The starting design is an antibody Fv that sits across helical and strand surfaces of a UPF0033 domain-containing protein. All structures and binding effects here are computed estimates that experiments would need to confirm.

Target: MTHHLQVLGYVCPFPVVEAEKAMANLAPGDELVIDFDCTQATESLPRWAMQHGYRVTAFEQTGDAQWRIRIQKAS

Starting design: VH: QVQLVQSGAEVKKPGASVKVSCKAFGYTFTYYVMHWVRQAPGQGLEWVGWIDPEDGATRYAQKFQGRVTMTRDTSISTAYMELSRLRSDDTAVYYCARLRFAFGYRYDSWGQGTMVTVSS VL: DIQMTQSPSSVSASVGDRVTIACQASQYIDSFLNWYQQRPGKAPQLLIYKASTLQSGVPSRFSGSGSGTDFTLTINSLQPEDFATYYCQQNDNLPWTFGGGTKLEIK

Here is the predicted structure of the unmutated complex.
Amino acid sequence: MTHHLQVLGYVCPFPVVEAEKAMANLAPGDELVIDFDCTQATESLPRWAMQHGYRVTAFEQTGDAQWRIRIQKAS
Amino acid sequence: QVQLVQSGAEVKKPGASVKVSCKAFGYTFTYYVMHWVRQAPGQGLEWVGWIDPEDGATRYAQKFQGRVTMTRDTSISTAYMELSRLRSDDTAVYYCARLRFAFGYRYDSWGQGTMVTVSS
Amino acid sequence: DIQMTQSPSSVSASVGDRVTIACQASQYIDSFLNWYQQRPGKAPQLLIYKASTLQSGVPSRFSGSGSGTDFTLTINSLQPEDFATYYCQQNDNLPWTFGGGTKLEIK
Repeated sequence: MTHHLQVLGYVCPFPVVEAEKAMANLAPGDELVIDFDCTQATESLPRWAMQHGYRVTAFEQTGDAQWRIRIQKAS
Repeated sequence: QVQLVQSGAEVKKPGASVKVSCKAFGYTFTYYVMHWVRQAPGQGLEWVGWIDPEDGATRYAQKFQGRVTMTRDTSISTAYMELSRLRSDDTAVYYCARLRFAFGYRYDSWGQGTMVTVSS
Repeated sequence: DIQMTQSPSSVSASVGDRVTIACQASQYIDSFLNWYQQRPGKAPQLLIYKASTLQSGVPSRFSGSGSGTDFTLTINSLQPEDFATYYCQQNDNLPWTFGGGTKLEIK
């Protein structure tokens, strides 16, 4: 299942904080899609994913200083 | 400019241990995970493990579990890899590599390599 | 573990040629595939990440394509400094694994 997390307007480190909360409620194999606009989160979200064994399945820029990352909870 | 500088070559006997260092320059050491990769002579590349210098967290490839220890000293921006109970098939060049995360995982900087020779 | 198979194991070509190197993953890895160049006696250097994104400072004659399980590195207009071994690497699942390498020799 895919869960969307909207953290546009959140300053770092809060996109990662919200991602962790959201991921805790997901089942293995579920996907979290995160929209964010904090530049530091372009490094910190995938780092957080790797530390937890989650898979980054997509990462794209969606606008001026806006990004979307897709992270799958480990199966 | 990012640079990773490794300790010099080592010659060891079977059963010994070796500790390789990797000193980081030109970036904030704790912001990026450090990976270790080895290459036996004439062979391809093999992942050994990673250390996150921020909190010291590590993960090792299964074949090295129990023989490898990765540590760091954040005060001198240095990562370490120690391999114990060496055997001849551990002869390889050992590289440290900095992991970049944004828009795709990648090793964007590598140390020059440390040759470890295990011979009787 | 994901097995990465490169072909050919070696290739001989002339300056100015177009060279294509293939890499196949044993399972679906989306676009989580990097290419590295290793010149003799040197550490590997990143060429391409996420299958097709050129690393900063890498000449535009290098390009990558593919997704899923089949990937290609292309070198257009081969130069003398392109003598090297090329490795693909998957970073979809740990342990991250490398292909066996393709040695490029200039005639």

HC and LC mark the binder's heavy and light chains, each numbered sequentially. The heavy-chain loops cover the target's helical residues E43, P46, R47, M50 and Q51, with CDR-H3 also reaching strand residues F59 and W67. The light chain mainly meets the target strand at R55, V56 and T57.

## Candidate 1

LC F32 rests on target V56 and T57, and LC K50 hydrogen-bonds to the target's F59 backbone. Could LC F32→D with K50→E weaken binding?

Prediction: Unlikely; it should stay similar, so the start remains the working design. Both positions largely lose contact, but a new salt bridge from LC D30 to target R55 may compensate.

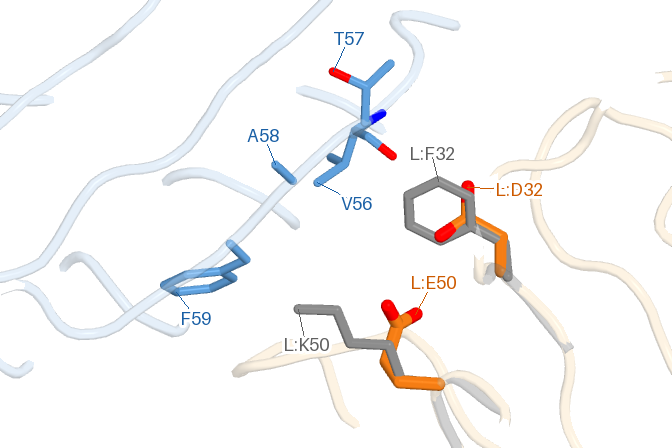
LC F32→D and K50→E near target V56, T57 and F59, with old side chains gray, new ones orange and target residues blue. Here and below, any dashes link polar atoms that lie close in one sampled model; the text counts only contacts that most of the models share.

## Candidate 2

HC R100 salt-bridges target E43, while HC Y105 lies against target P46, M50 and V56 and hydrogen-bonds to the P46 backbone. Is HC R100→N with Y105→V cause for worry?

Prediction: Yes, binding should be far worse. No reliable pose emerges, and either loss could be responsible.

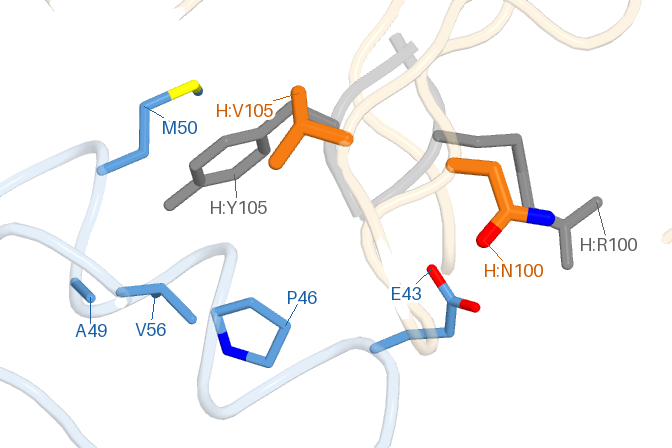
HC R100→N and Y105→V near target E43, P46 and M50.

## Candidate 3

HC F103 leans on target F59 and W67. True or false: HC F103→V changes binding very little.

Prediction: True, and the working design stays. Valine only grazes those residues, but HC V33 gains contact with target R47 and HC D55 with target Q51, perhaps offsetting the loss.

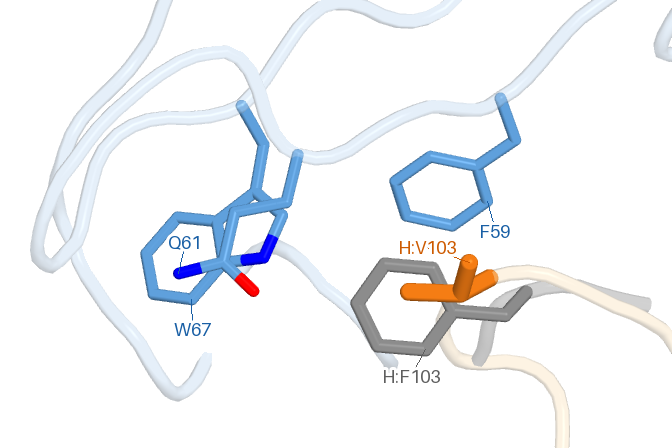
HC F103→V near target F59, Q61 and W67.

## Candidate 4

HC W50 covers target M50 and Q51, beside HC Y105 on target P46, M50 and V56. Were the binder to carry HC W50→Y and Y105→T, how would it fare?

Prediction: Likely far worse than the working design. Its placement becomes uncertain, possibly because both side chains around target M50 shrink.

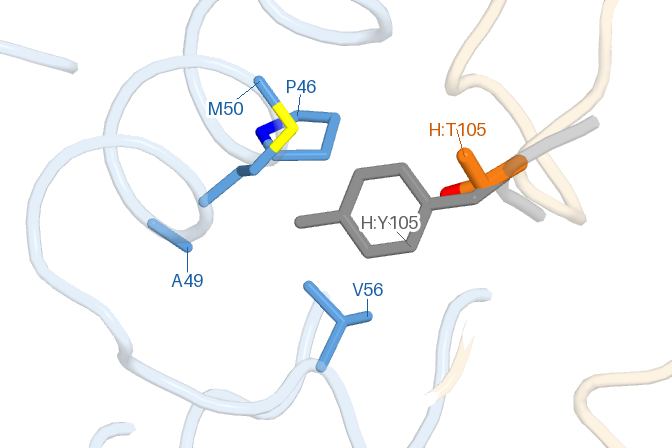
HC Y105→T near target P46, M50 and V56.

## Candidate 5

HC A102 touches target T42 and E43, while LC L94 has no steady partner. Could HC A102→I with LC L94→F weaken the interaction?

Prediction: Unlikely; the pair should strengthen it, and both mutations enter the working design. HC I102 keeps a backbone hydrogen bond to target E43 and reaches F59, while LC F94 largely replaces LC W96 on target M50. Added hydrophobic contact plausibly helps, though neither mutation can be credited alone.

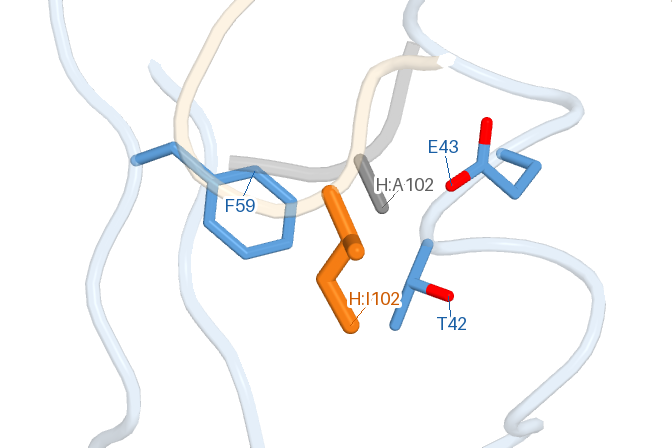
HC A102→I near target T42, E43 and F59.

## Candidate 6

HC Y32, in CDR-H1, now rests on target E43, and HC Y105 on target P46, M50 and V56. Should HC Y32→T with Y105→L worry us?

Prediction: Yes, binding is expected to worsen. Threonine only brushes target E43 and R47, and leucine finds no lasting contact, suggesting that hydrophobicity alone cannot replace HC Y105.

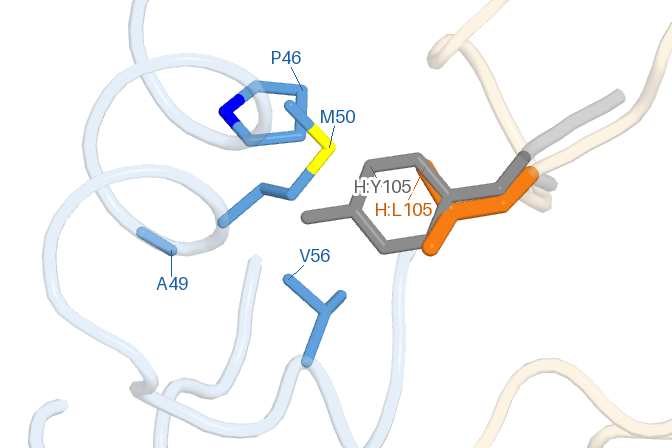
HC Y105→L near target P46, M50 and V56.

## Candidate 7

HC F101 contacts target E43, P46, V56 and F59, sharing P46 and V56 with HC Y105. True or false: HC F101→Y with Y105→S makes little difference.

Prediction: False; modelled binding deteriorates sharply, with no dependable pose. Serine is probably too short to replace tyrosine, and the effect at HC 101 cannot be separated out.

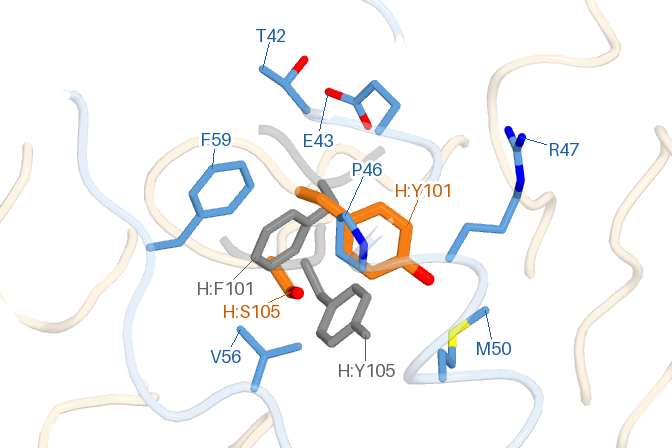
HC F101→Y and Y105→S near target E43, P46 and V56.

## Candidate 8

HC D52 hydrogen-bonds to target Q51, and HC F101 lies against target P46, V56 and F59. How would a binder with HC D52→E and F101→I fare?

Prediction: Likely far worse. The longer acid or the branched isoleucine may fit poorly, but there is no trustworthy pose to show which.

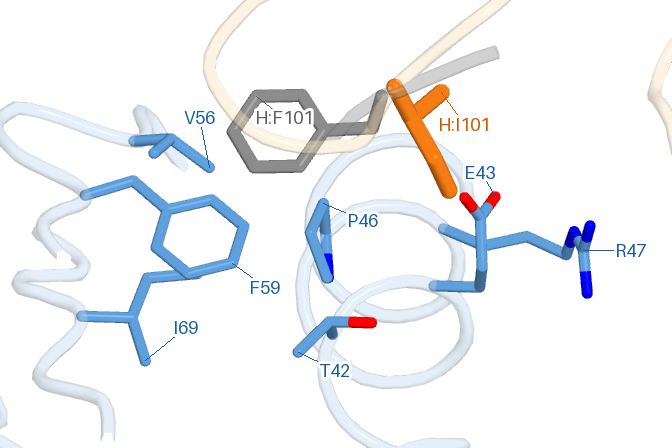
HC F101→I near target P46, V56 and F59.

## Candidate 9

HC F101 still covers target P46, V56 and F59, while LC W96 skims target M50. Could HC F101→H with LC W96→V weaken binding?

Prediction: Yes, it likely does. Histidine hydrogen-bonds to target E43 and meets P46 and R47, while valine makes no stable contact. Losing either large aromatic side chain may outweigh the new bond.

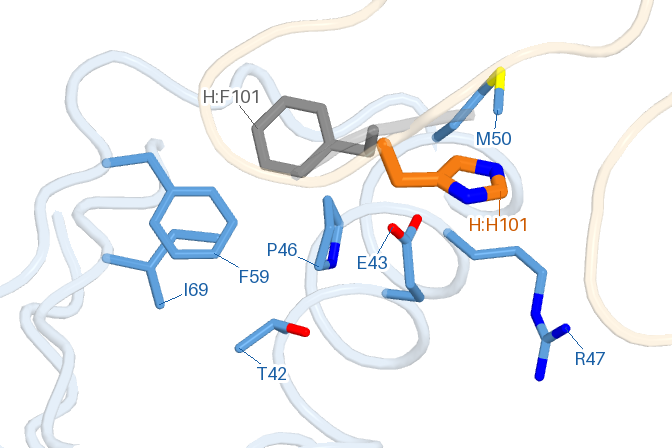
HC F101→H near target E43, P46 and R47.

## Candidate 10

The HC I102 side chain touches target T42 and F59, and LC F94 touches target M50. Is HC I102→D with LC F94→Y a concern?

Prediction: Yes, binding should worsen. Aspartate sits close to target E43, where like charges probably repel, and the more polar tyrosine hardly reaches target M50. Either could contribute.

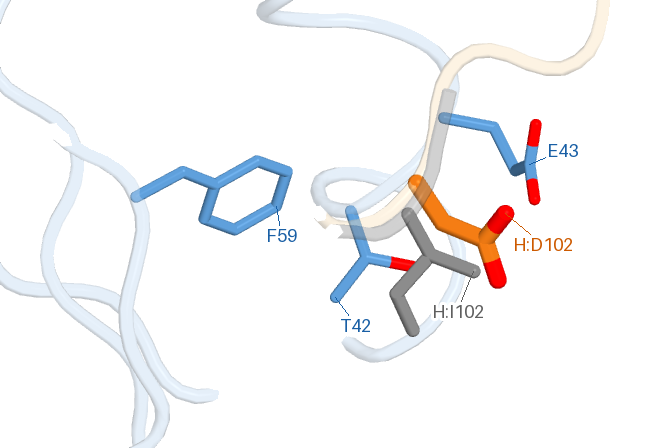
HC I102→D near target T42, E43 and F59.

## Candidate 11

HC A57, in CDR-H2, meets target Q51, and HC R100 salt-bridges target E43. True or false: HC A57→F with R100→G leaves binding much the same.

Prediction: False; computed binding falls steeply and the pose is unresolved. Glycine removes the charge and may loosen the loop, while phenylalanine may crowd target Q51.

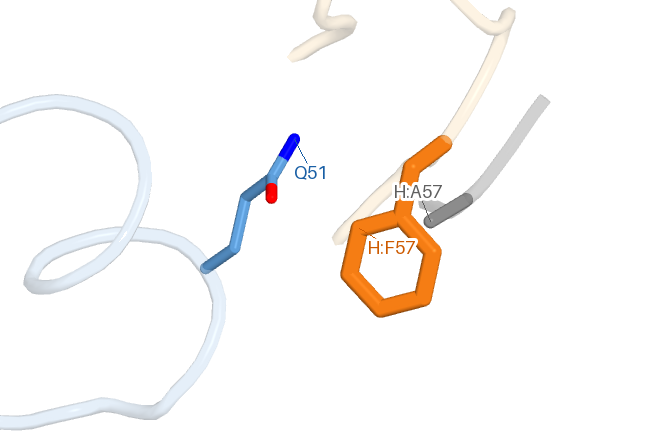
HC A57→F near target Q51.

## Candidate 12

HC Y105 spans target P46, M50 and V56 and bonds to the P46 backbone. Were the binder to carry HC Y105→T alone, how would it fare?

Prediction: Likely far worse, with no convincing placement. This single mutation isolates the tyrosine's importance. Threonine also has a hydroxyl, so the ring's reach and surface probably matter.

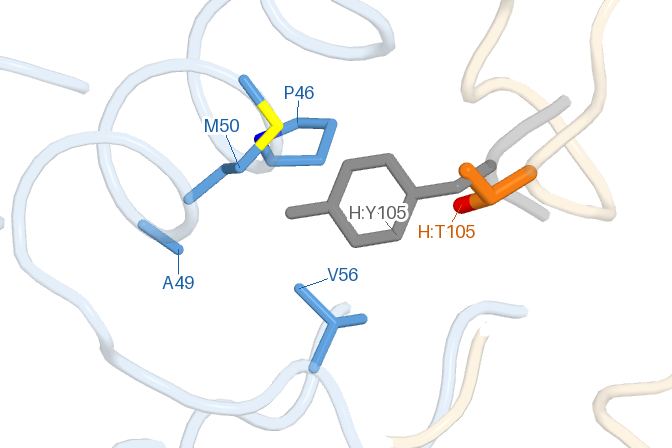
HC Y105→T near target P46, M50 and V56.

## Candidate 13

HC I102 sits against target T42 and F59. Could HC I102→N weaken the interaction?

Prediction: Unlikely; it should stay similar, and isoleucine is retained. Asparagine keeps target T42 and hydrogen-bonds to E43, so a neutral polar contact may make up for leaving F59.

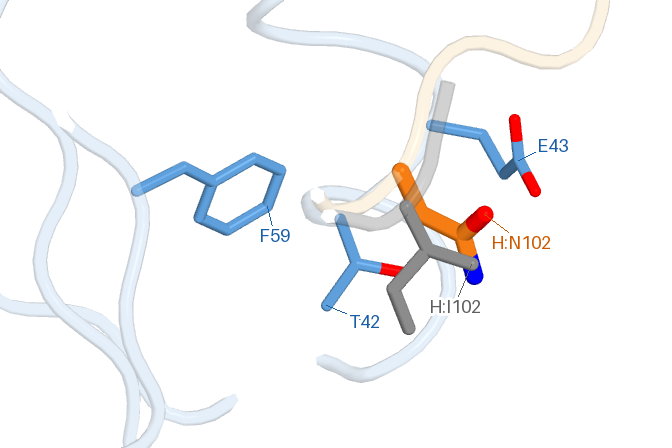
HC I102→N near target T42, E43 and F59.

## Candidate 14

HC Y32 touches target E43, and HC A57 touches target Q51. Should we worry about HC Y32→R with A57→K?

Prediction: No, binding should improve, and both mutations join the working design. Arginine adds a salt bridge to target E43, while lysine only grazes Q51. Charge pairing is a plausible reason, though this candidate does not separate the two mutations.

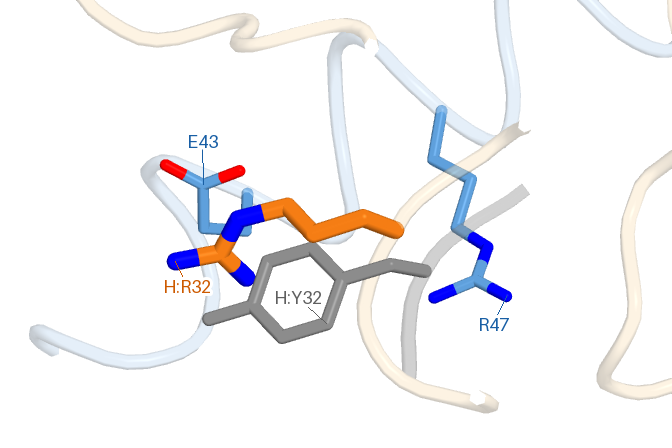
HC Y32→R near target E43 and R47.

## Candidate 15

HC D55 hydrogen-bonds to target Q51, and HC F101 now lies along target E43, P46, R47 and M50. True or false: HC D55→E with F101→L changes binding very little.

Prediction: False; modelled binding declines. Glutamate keeps the bond to target Q51, while leucine loses M50. That loss may matter, but the contacts do not fully explain the result.

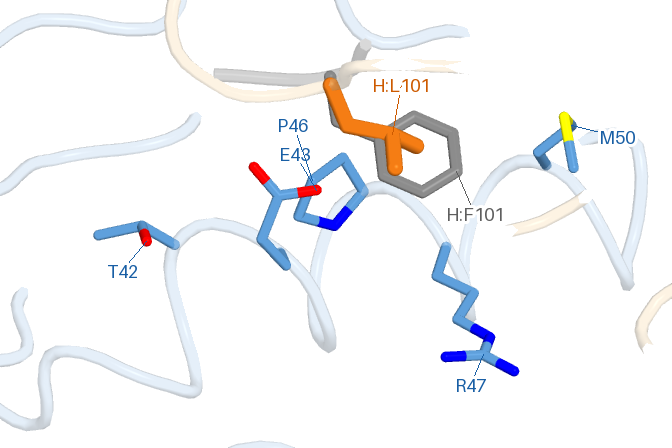
HC F101→L near target E43, P46 and M50.

## Candidate 16

HC F101 touches target E43, P46, R47 and M50 without a hydrogen bond. How would the binder fare with HC F101→N?

Prediction: Likely better, and this becomes the working design. Asparagine gives up target R47 and M50 but hydrogen-bonds to both the side chain and backbone of E43, and HC I102 regains its backbone bond there. The compact amide's geometry probably matters, since histidine also bonded to target E43 yet fared worse, albeit with a second mutation in an earlier design.

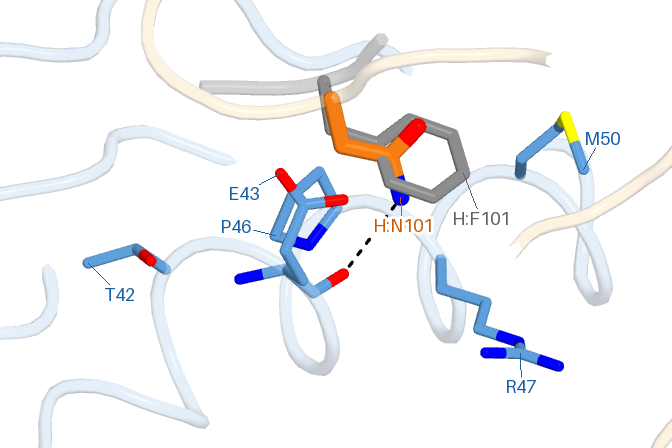
HC F101→N near target E43, P46 and R47.

## Candidate 17

HC R32 presses against target E43 and salt-bridges it. Could the reversal HC R32→Y weaken binding?

Prediction: Yes, likely by a lot, so arginine stays. No reliable pose remains, which suggests that this design depends on that charge pair.

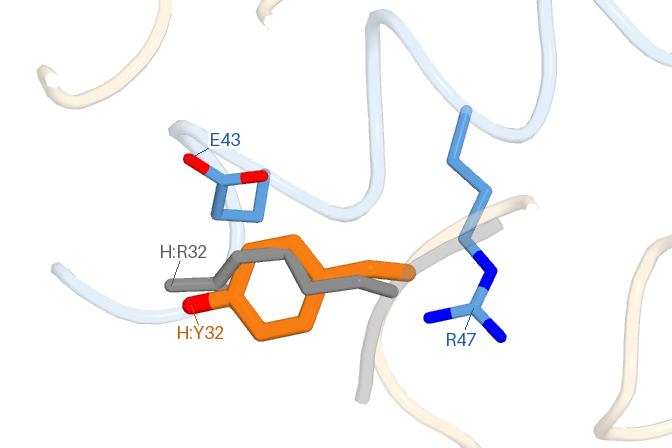
HC R32→Y, laid onto the earlier design's pose, near target E43 and R47.

## What the target wants

Candidate 16 is the best design, predicted to bind far better than the start. It carries HC Y32→R, A57→K, F101→N and A102→I, plus LC L94→F.

Final design: VH: QVQLVQSGAEVKKPGASVKVSCKAFGYTFTYRVMHWVRQAPGQGLEWVGWIDPEDGKTRYAQKFQGRVTMTRDTSISTAYMELSRLRSDDTAVYYCARLRNIFGYRYDSWGQGTMVTVSS VL: DIQMTQSPSSVSASVGDRVTIACQASQYIDSFLNWYQQRPGKAPQLLIYKASTLQSGVPSRFSGSGSGTDFTLTINSLQPEDFATYYCQQNDNFPWTFGGGTKLEIK

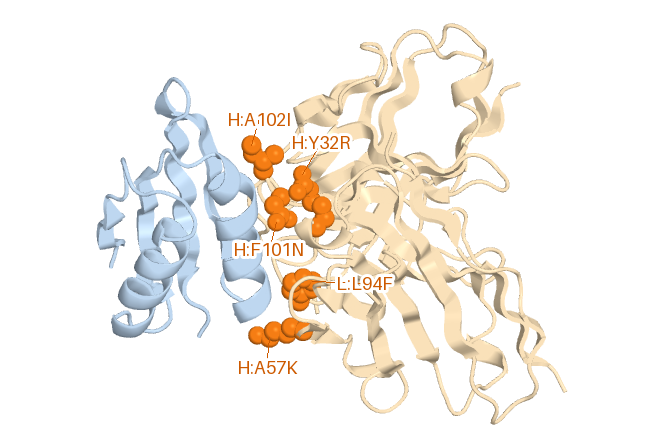
The final complex, with the target pale blue, the binder pale orange and side chains that differ from the start as orange spheres.

The predictions favor surrounding target E43 with positive charge from HC R32 and R100 and hydrogen bonds from a small amide at HC 101. They also favor tyrosine at HC 105, across target P46, M50 and V56, with HC W50 and LC F94 adding aromatic cover over M50. HC D52 supplies an acidic partner for target R47 and Q51.

HC 102 accepts isoleucine or neutral asparagine, and the strand contacts at HC 103, LC 32 and LC 50 tolerate the mutations tried. The predictions argue most clearly against replacing HC Y105 or R32. On the weaker evidence of paired mutations, they also disfavor removing HC R100 or placing an acid beside target E43.